# Swapping residues in an antibody against a DUF433 protein

The target is a DUF433 domain-containing protein from Cyanophyceae.

Target sequence: MTTVPNERTAIIRTERGLTIAGTRITIYDIMDYVTAQYPPKFIRGLFDLTEAQINAALAYIEANRADVEAEYQMVLKEAEELRL

Starting antibody Fv, numbered sequentially along each chain: VH: EVQLQESGPSLVKPSQTLSLTCSVTGDSIKKYGWSWIRKFPGNKLEYMGYIFPDGITIYHPSLKSRISITRDTSKNQYYLQLNSVTTEDTATYYCARYYVGYWGQGTSVTVSS VL: DIVLTQSPATLSVTPGDSVSLSCRASQSVSYYTHWYQQKSHESPRLLIKYASRSVSGIPSRFSGSGSGTDFTLSINSVETEDFGMYFCQQSYDDYSTFGGGTKLEIK

This is the structural model for those sequences.
């Protein structure tokens, strides 16, 4: 039987950065859609997330907005540099 | 500066199709999501639907059988079609960028015989 | 549909009063609630986004709070230009909804 992690462990740091526990989906993947103002329920469906997972990700983003935004901008910059 | 302007008929007969255009200046429509919203007499606002940057649409369930939102990125315009209108569709219609953001000026539409 | 219930329907105040407008969602919308002002013959004007975030060009007397199902728009020291309709909107669900509005009028 598998239990769902509580909210304090729902978002973890991996070598890819802030990650939704139990998935390969990063907070930065979510930020692509948050910044474009997609509805959370649509984002949930896009990434095949549970309601608890998308709500935990959004809560983490809002509680840590400045740090998440800064990391997100670094991820975007690194991705752009790799295309060059 | 992003600007949105609604255009179309101000009077439509019952059972016909209401067709509206939103013309966008100041930015490319393919980069953003776009919505149609209407305000009924009595100040009730209704969100009608949204077209995402990738072209996928989501409509209010009560309208799903008769609404279509489309866009033409070459003209920087997006459109509302509402089929089989009744007098209950009389409202001011607004286009808007995103779910939250810039609204057009609004266009008044009356459905009457 | 996620139903947003705004209260009161009408709020009569004197300029200088401080007021709070309520928006309650039928189910959680996280922080995805926004507040608009609409004066006669104008388009809605965004006042507060994502429950509590300020909007450029909006006077600081407007503030928002809440999360989940209960949200509040606060106006500190109402001015004469503030009279009009106030709407809340949720953008959590695939199709957004609006509250029924609160009319702010001079006493």
């Amino acid at each position: 039987m598998t239990t769902v992690p509580n909210e304090r462990t729902a978002i973890i740091r991996t070598e890819r950065g802030l990650t939704i526990a139990g998935t390969r989906i990063t907070i930065y993947d979510i930020m692509d859609y948050v910044t474009a103002q997609y509805p959370p329920k649509f984002i949930r469906g896009l990434f095949d997330l549970t309601e608890a997972q998308i709500n935990a990700a959004l809560a983490y983003i809002e509680a840590n907005r400045a740090d998440v935004e800064a990391e997100y901008q670094m991820v975007l910059k690194e991705a752009e540099e790799l295309r060059l | 500066e992003v600007q949105l302007q609604e255009s179309g008929p101000s009077l439509v007969k019952p059972s016909q199709t209401l067709s509206l255009t939103c013309s966008v200046t100041g930015d490319s429509i393919k980069k953003y999501g776009w919505s149609w919203i209407r305000k009924f007499p009595g100040n009730k606002l209704e969100y009608m639907g949204y077209i995402f940057p990738d072209g996928i649409t989501i409509y209010h369930p009560s309208l799903k059988s008769r609404i279509s939102i489309t866009r033409d990125t070459s003209k920087n315009q997006y459109y509302l079609q509402l089929n089989s209108v009744t007098t209950e569709d009389t409202a001011t219609y607004y286009c808007a960028r995103y779910y939250v953001g810039y609204w057009g000026q609004g266009t008044s539409v009356t459905v009457s015989s | 549909d996620i139903v947003l219930t705004q209260s009161p329907a009408t709020l009569s105040v004197t300029p200088g009063d401080s007021v709070s407008l309520s928006c309650r969602a039928s189910q959680s919308v996280s922080y995805y609630t926004h507040w608009y002002q609409q004066k006669s013959h104008e388009s809605p004007r965004l006042l507060i986004k994502y429950a509590s975030r300020s909007v450029s060009g909006i006077p600081s007397r407007f503030s928002g709070s809440g999360s989940g199902t209960d949200f509040t728009l606060s106006i500190n020291s109402v001015e004469t230009e503030d009279f009009g309709m106030y709407f809340c909107q949720q953008s959590y669900d695939d199709y957004s909804t609006f509250g029924g509005g609160t009319k702010l009028e001079i006493k």

All structures and binding effects described here are computed predictions, not laboratory measurements.

Trial 1. What does light-chain Tyr95Asn in CDR-L3 do to the starting design? Result: The swap is predicted to be beneficial, and this variant becomes the working design. Neither the aromatic ring nor the smaller amide keeps a steady hold on the target, so direct contacts do not explain the gain.

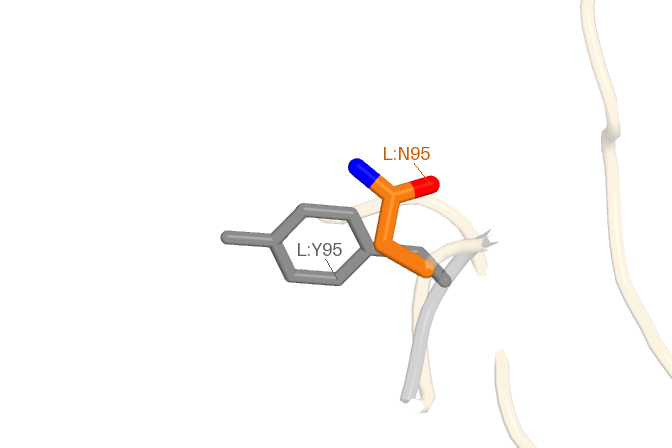
Light-chain Tyr95Asn, with the old side chain gray and the new one orange; target residues, blue in close-ups, are too distant to appear here. Dashes in these pictures mark polar contacts in a single prediction; a bond that most other predictions lack is treated as absent in the text.

Trial 2. How do heavy-chain Val100Thr in CDR-H3 and light-chain Tyr31Phe in CDR-L1 fare together? Result: The pair underperforms in silico and is dropped. Val100 makes a backbone hydrogen bond to target Gln37, which threonine only grazes. Tyr31 lies against target Leu58 and Glu62 and hydrogen bonds to the Leu58 backbone, whereas phenylalanine, lacking the hydroxyl, keeps only the Glu62 contact. Either loss could be responsible.

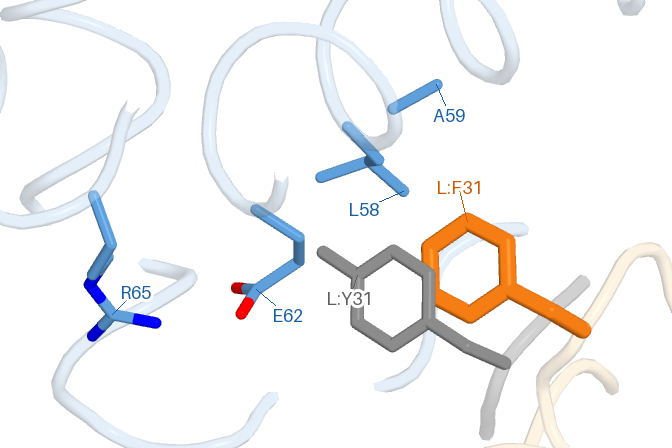
Light-chain Tyr31Phe near target Leu58, Ala59, Glu62 and Arg65.

Trial 3. What about heavy-chain Tyr50Arg and Phe52Tyr in CDR-H2, with light-chain Tyr31Thr? Result: The combination is predicted to be strongly deleterious. Tyr50's hydrogen bond to the backbone of target Ala36 disappears, and arginine merely brushes target Pro39. Phe52 covers target Tyr38, Pro39 and Phe42, but tyrosine holds only Tyr38. Thr31 has no lasting contact. With so much changing at once, no single swap can take the blame.

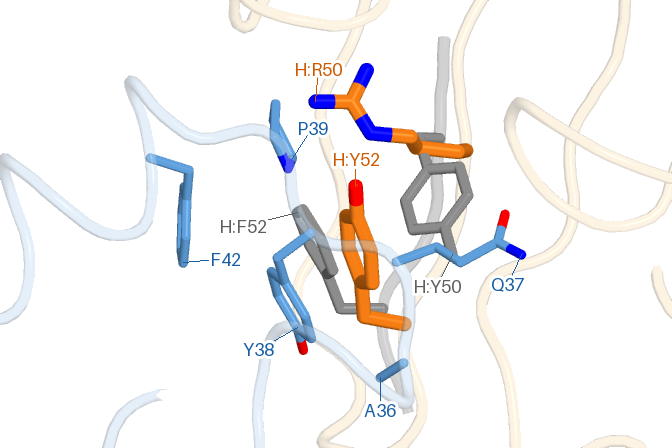
Heavy-chain Tyr50Arg and Phe52Tyr beside the target stretch from Ala36 to Pro39, and Phe42.

Trial 4. What happens when light-chain Asp94Lys reverses a charge in CDR-L3? Result: Lysine underperforms in silico, so aspartate stays. Asp94 rests against target Lys41 and Phe42 and hydrogen bonds to the Phe42 backbone, while lysine touches only target Pro39. A positive side chain is probably a poor neighbor for the target's own Lys41.

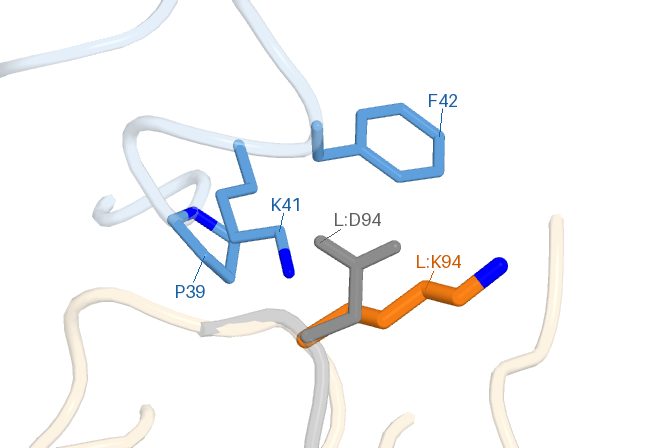
Light-chain Asp94Lys with target Pro39, Lys41 and Phe42.

Trial 5. How does light-chain Tyr92Asn, also in CDR-L3, compare? Result: The predicted effect is strongly deleterious. Tyr92 lies against target Pro40 and Asn55, hydrogen bonds to Asn55, and makes a backbone-to-backbone hydrogen bond with target Lys41. Asparagine keeps only the backbone link, suggesting that the tyrosine side chain supplies much of this position's value.

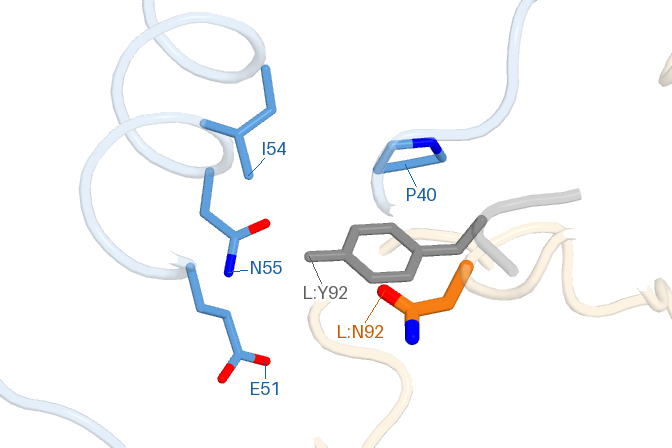
Light-chain Tyr92Asn among target Pro40, Glu51, Ile54 and Asn55.

Trial 6. What does heavy-chain Tyr99Gln do in CDR-H3? Result: It is predicted to be neutral, and the working design stands. Tyr99 touches target Pro39 and makes a backbone hydrogen bond to target Gln37. Glutamine keeps that bond, leans on Gln37 instead of Pro39, and adds hydrogen bonds to the backbone of target Gln37 and Tyr38. Extra hydrogen bonds need not pay, perhaps because polar groups must give up water to form them.

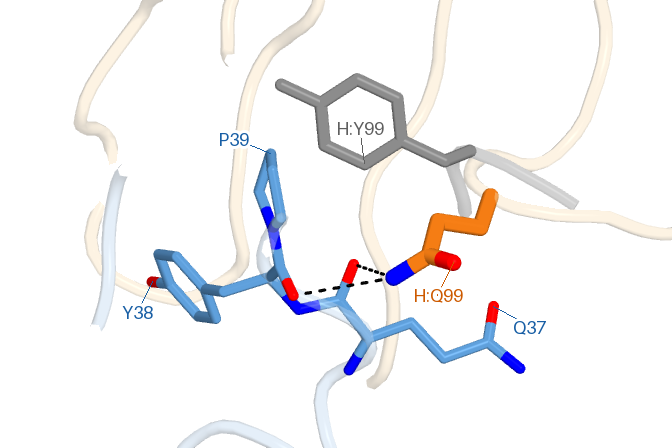
Heavy-chain Tyr99Gln alongside target Gln37, Tyr38 and Pro39.

Trial 7. How does a larger ring fare in light-chain Tyr92Trp? Result: Tryptophan underperforms badly in silico. It preserves the contact with target Pro40 and the backbone bond with target Lys41, but neither touches nor hydrogen bonds to target Asn55. Asparagine loses the same partner, so tyrosine's particular reach and hydroxyl seem to matter more than aromatic bulk.

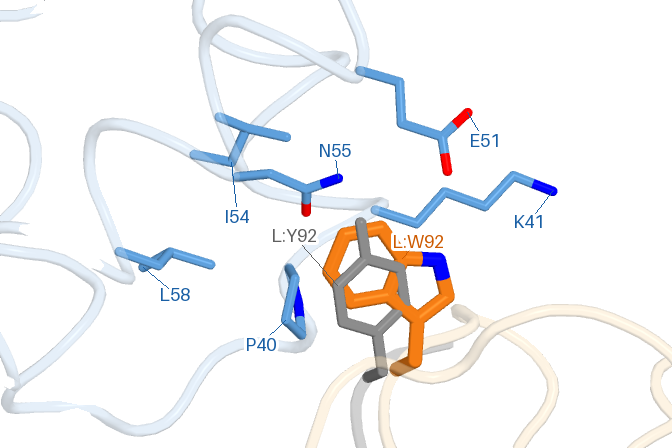
Light-chain Tyr92Trp with nearby target residues including Pro40, Lys41 and Asn55.

Trial 8. What comes of heavy-chain Phe52Tyr with light-chain Arg53Met in CDR-L2? Result: Together they are predicted to be deleterious. Tyr52 touches target Tyr38 and Pro39 but again loses target Phe42. Arg53 forms a salt bridge with target Glu62, although it also sits near the like-charged target Arg65. Uncharged methionine removes both the attraction and the possible repulsion and finds no steady partner. The cost cannot be divided between the swaps.

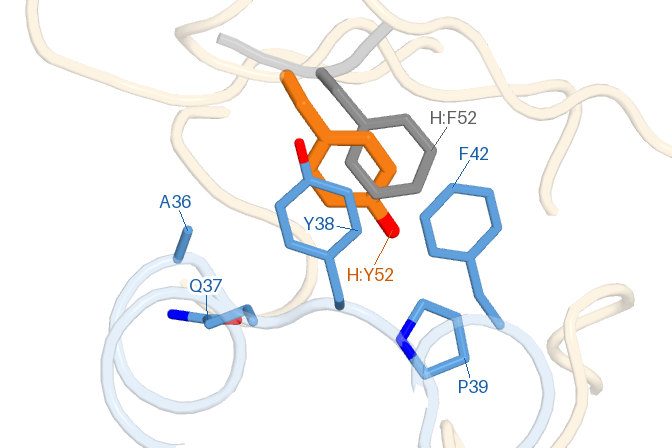
Heavy-chain Phe52Tyr near target Tyr38, Pro39 and Phe42.

Trial 9. What follows from rewriting CDR-L3 with light-chain Tyr92Leu, Asp93Ala and Asp94Arg? Result: This variant falls far short of the working design in silico. The original residues engage target Pro40, Lys41, Phe42 and Asn55, including a salt bridge from Asp93 to Lys41. The new complex cannot be placed reliably, so its contacts are unknown. Losing the tyrosine and both acids, while adding a positive charge near Lys41, is a plausible cause.

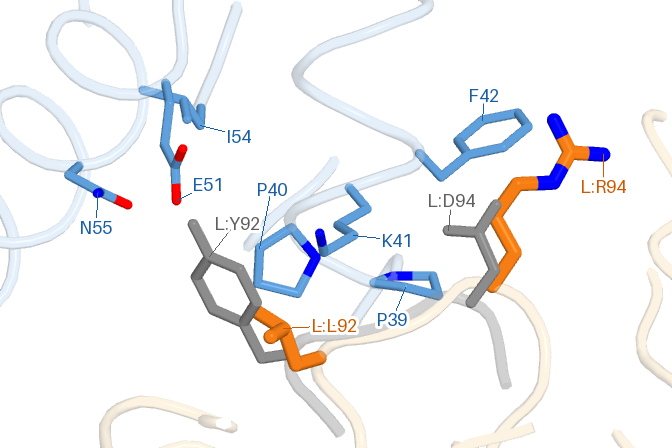
Light-chain Tyr92Leu and Asp94Arg with target residues including Pro40, Lys41, Phe42 and Asn55.

Trial 10. And heavy-chain Tyr99Phe combined with light-chain Asp93Glu and Asp94Ala? Result: The set is predicted to be strongly deleterious. Phe99 stays against target Pro39 but loses the backbone bond to target Gln37. Glu93 keeps the salt bridge and lies along target Lys41. Ala94 gives up Lys41 and target Phe42 for a glancing touch on Pro39. Preserving the salt bridge is evidently not enough here.

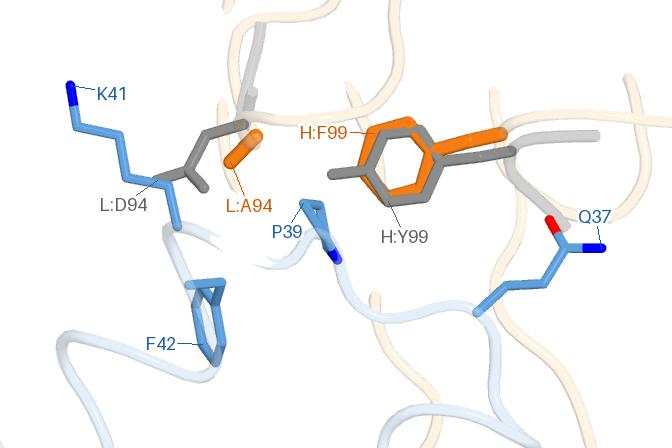
Heavy-chain Tyr99Phe and light-chain Asp94Ala with target Gln37, Pro39, Lys41 and Phe42.

Trial 11. What do heavy-chain Gly33Pro in CDR-H1 and light-chain Ser30Val in CDR-L1 bring? Result: The pair outperforms in silico, and both swaps enter the working design. Neither original residue has a steady target contact. Proline now meets target Gln37 and may stiffen its loop, while valine settles against target Asn55. Elsewhere on the heavy chain, Asp54 gains a hydrogen bond to target Tyr38 and Ile58 reaches target Pro39, though some contacts lapse, including Tyr99's bond to Gln37. The added nonpolar surface may help, but neither swap is tested alone.

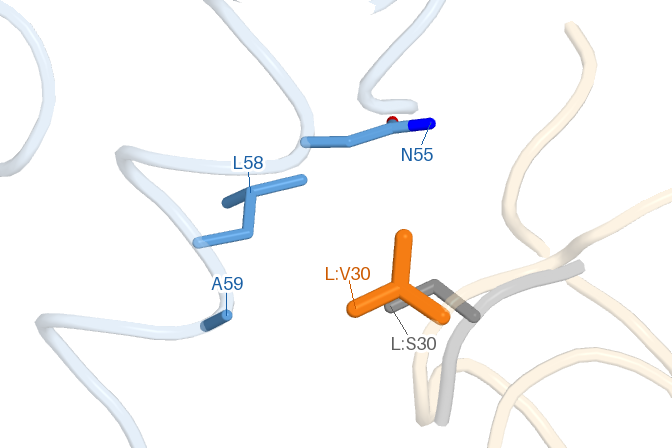
Light-chain Ser30Val beside target Asn55, Leu58 and Ala59.

Trial 12. How does light-chain Tyr31Thr do alongside light-chain Asp93Tyr? Result: The outcome is neutral in silico, and neither is kept. Threonine abandons Tyr31's contacts with target Leu58 and Glu62. Tyr93 rests against target Lys41 in place of the salt bridge. The contacts do not readily explain why these losses cost so little, though a ring along the lysine's hydrocarbon stem might compensate.

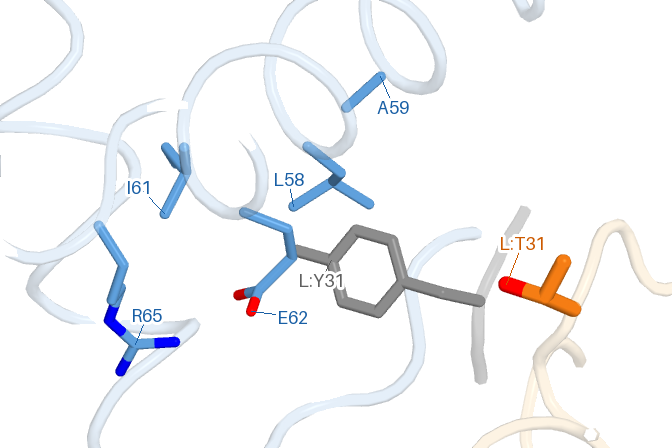
Light-chain Tyr31Thr with target residues including Leu58, Glu62 and Arg65.

Trial 13. What does lengthening the acid with light-chain Asp94Glu do? Result: The swap is predicted to be neutral, so Asp94 remains. Glutamate still touches target Phe42 but drops the hydrogen bond to its backbone. Set beside the lysine trial, this suggests that negative charge near target Lys41 counts for more than that particular bond.

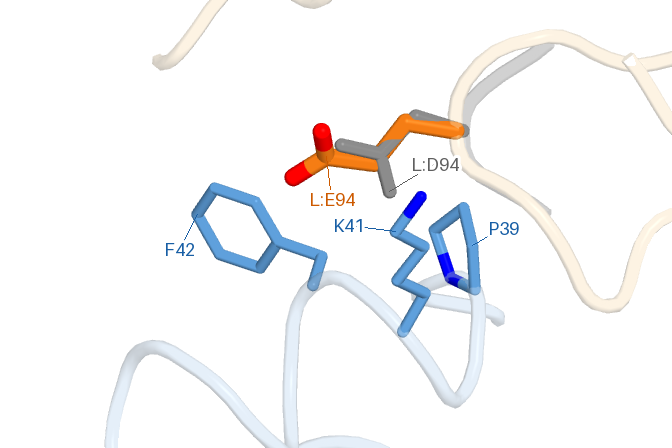
Light-chain Asp94Glu next to target Pro39, Lys41 and Phe42.

Trial 14. What about two aromatic swaps, heavy-chain Asp54Tyr in CDR-H2 and light-chain Asp94Phe? Result: They underperform in silico. Asp54's hydrogen bond to target Tyr38 goes, and tyrosine finds nothing lasting in return. Phe94 lies against target Lys41 and Phe42 but cannot hydrogen bond through its side chain. The loss of either acid could account for the decline.

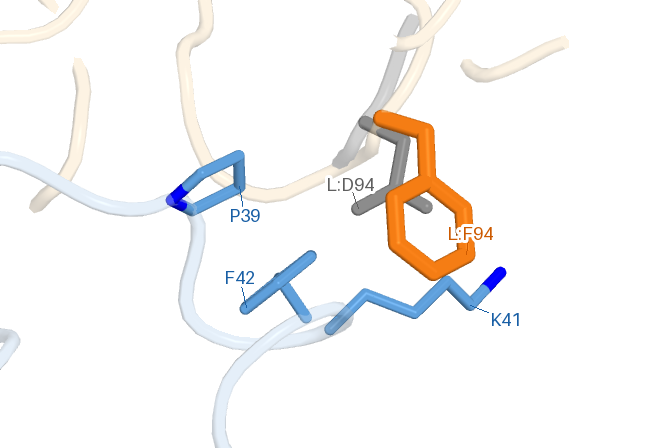
Light-chain Asp94Phe with target Pro39, Lys41 and Phe42.

Trial 15. What happens if heavy-chain Pro33Phe and Phe52Val move a ring from CDR-H2 to CDR-H1? Result: The exchange is predicted to be deleterious. Phe33 leaves proline's partner, target Gln37, and takes over target Tyr38 and Pro39 from position 52, where valine falls out of steady contact. Heavy-chain Asp54 and Ile58 also lose their partners. Covering the same target residues from another position apparently does not preserve the surrounding fit.

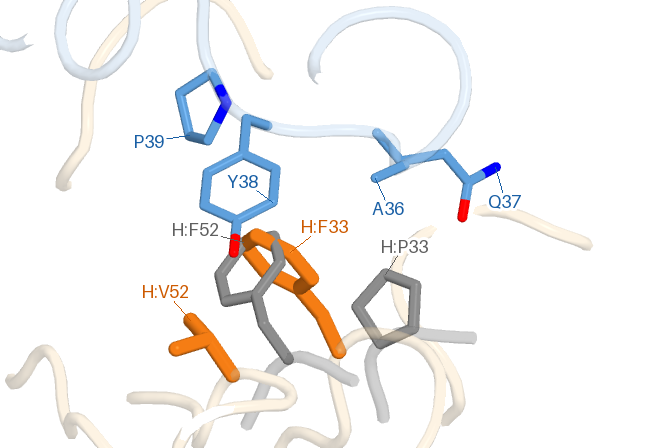
Heavy-chain Pro33Phe and Phe52Val around target Ala36, Gln37, Tyr38 and Pro39.

Trial 16. How does light-chain Tyr32Lys in CDR-L1 fare? Result: Lysine is predicted to be highly deleterious. Tyr32 sits against target Pro40 and Leu58, both nonpolar, and without it the model finds no dependable binding arrangement. A flexible, charged side chain is probably a poor substitute for a broad ring on this greasy patch.

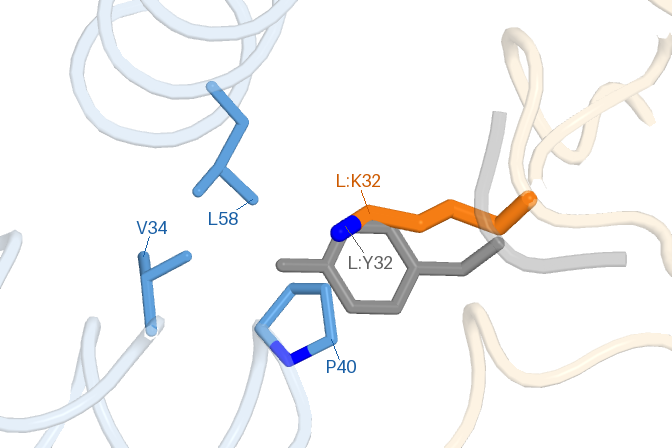
Light-chain Tyr32Lys near target Val34, Pro40 and Leu58.

Trial 17. What is the effect of heavy-chain Thr57Ile and Ile58Phe in CDR-H2, together with heavy-chain Tyr99Asp? Result: The trio outperforms in silico and becomes the working design. Position 57 has no steady target contact before or after. Phe58 meets the same target Pro39 and Phe42 as isoleucine, and Asp99 skims target Gln37, where Tyr99 no longer holds any steady contact. A flat ring may suit the proline and phenylalanine better, but the contacts change little and do not single out a cause.

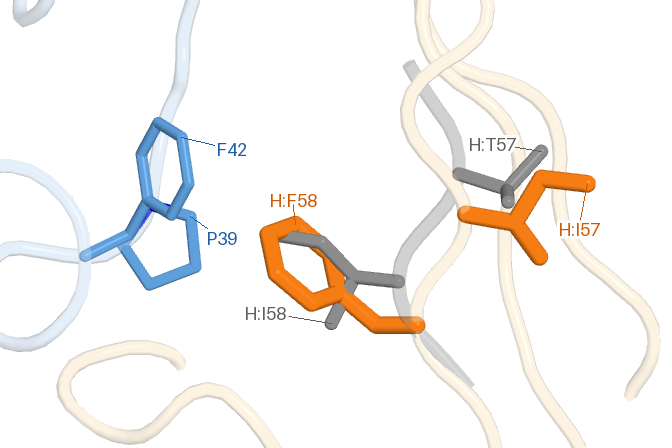
Heavy-chain Thr57Ile and Ile58Phe with target Pro39 and Phe42.

Trial 18. What do heavy-chain Asp54Leu and Ile56Tyr in CDR-H2 do with light-chain Tyr31Ser? Result: The combination underperforms by a wide margin in silico and is discarded. Leu54 loses the hydrogen bond to target Tyr38, and Ser31 loses target Leu58 and Glu62. Tyr56 touches target Phe42 as isoleucine does, but heavy-chain Phe58 comes away from target Pro39 and Phe42. The bulkier residue at 56 may displace it, though any of the swaps could contribute.

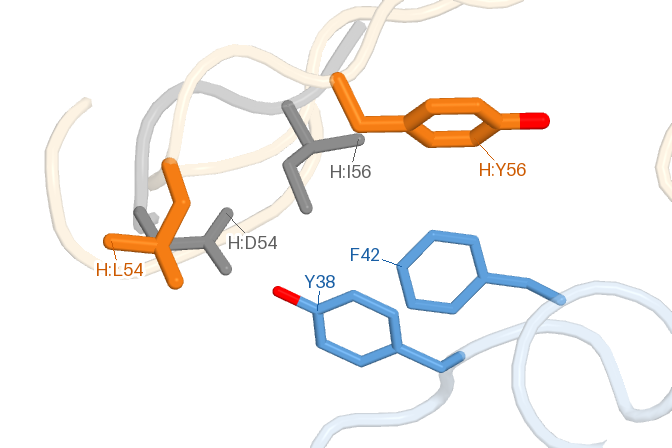
Heavy-chain Asp54Leu and Ile56Tyr near target Tyr38 and Phe42.

The best design overall comes from trial 17. It carries heavy-chain Gly33Pro, Thr57Ile, Ile58Phe and Tyr99Asp, plus light-chain Ser30Val and Tyr95Asn. It far outperforms the starting antibody in silico, and its interface is modelled with confidence.

Final sequence: VH: EVQLQESGPSLVKPSQTLSLTCSVTGDSIKKYPWSWIRKFPGNKLEYMGYIFPDGIIFYHPSLKSRISITRDTSKNQYYLQLNSVTTEDTATYYCARYDVGYWGQGTSVTVSS VL: DIVLTQSPATLSVTPGDSVSLSCRASQSVVYYTHWYQQKSHESPRLLIKYASRSVSGIPSRFSGSGSGTDFTLSINSVETEDFGMYFCQQSYDDNSTFGGGTKLEIK

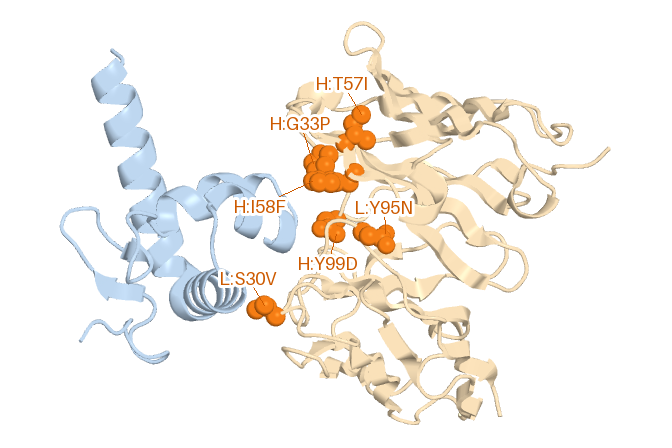
The whole final complex, with the target pale blue, the antibody pale orange and side chains that differ from the start as orange spheres.

What does this target want from a binder? The predictions most clearly favor two light-chain tyrosines: Tyr92, which spans target Pro40 and Asn55 and hydrogen bonds to the latter, and Tyr32, which covers target Pro40 and Leu58. They also favor an acid, aspartate or glutamate, at light-chain 94 near target Lys41 and Phe42. Light-chain Asp93 and Arg53 supply salt bridges to target Lys41 and Glu62, and light-chain Tyr31 covers Leu58 and Glu62. None of these is tested alone, and Tyr31 and Asp93 can be replaced together with little predicted change.

Along the target stretch from Gln37 to Phe42, the favored design presents mostly nonpolar heavy-chain side chains: Pro33, Tyr50, Phe52, Ile56 and Phe58. Heavy-chain Asp54 adds a hydrogen bond to target Tyr38, and heavy-chain Tyr98 a backbone bond to target Gln37. Compact residues that reach the target from previously idle positions, heavy-chain Pro33 and light-chain Val30, are favored as a pair, while heavy-chain 99 tolerates a polar side chain.

The predictions argue against replacing light-chain Tyr92, even with another aromatic, and against a positive charge at light-chain 32 or 94. Every variant that replaces heavy-chain Phe52 or Asp54 also underperforms in silico, though always in company with other swaps.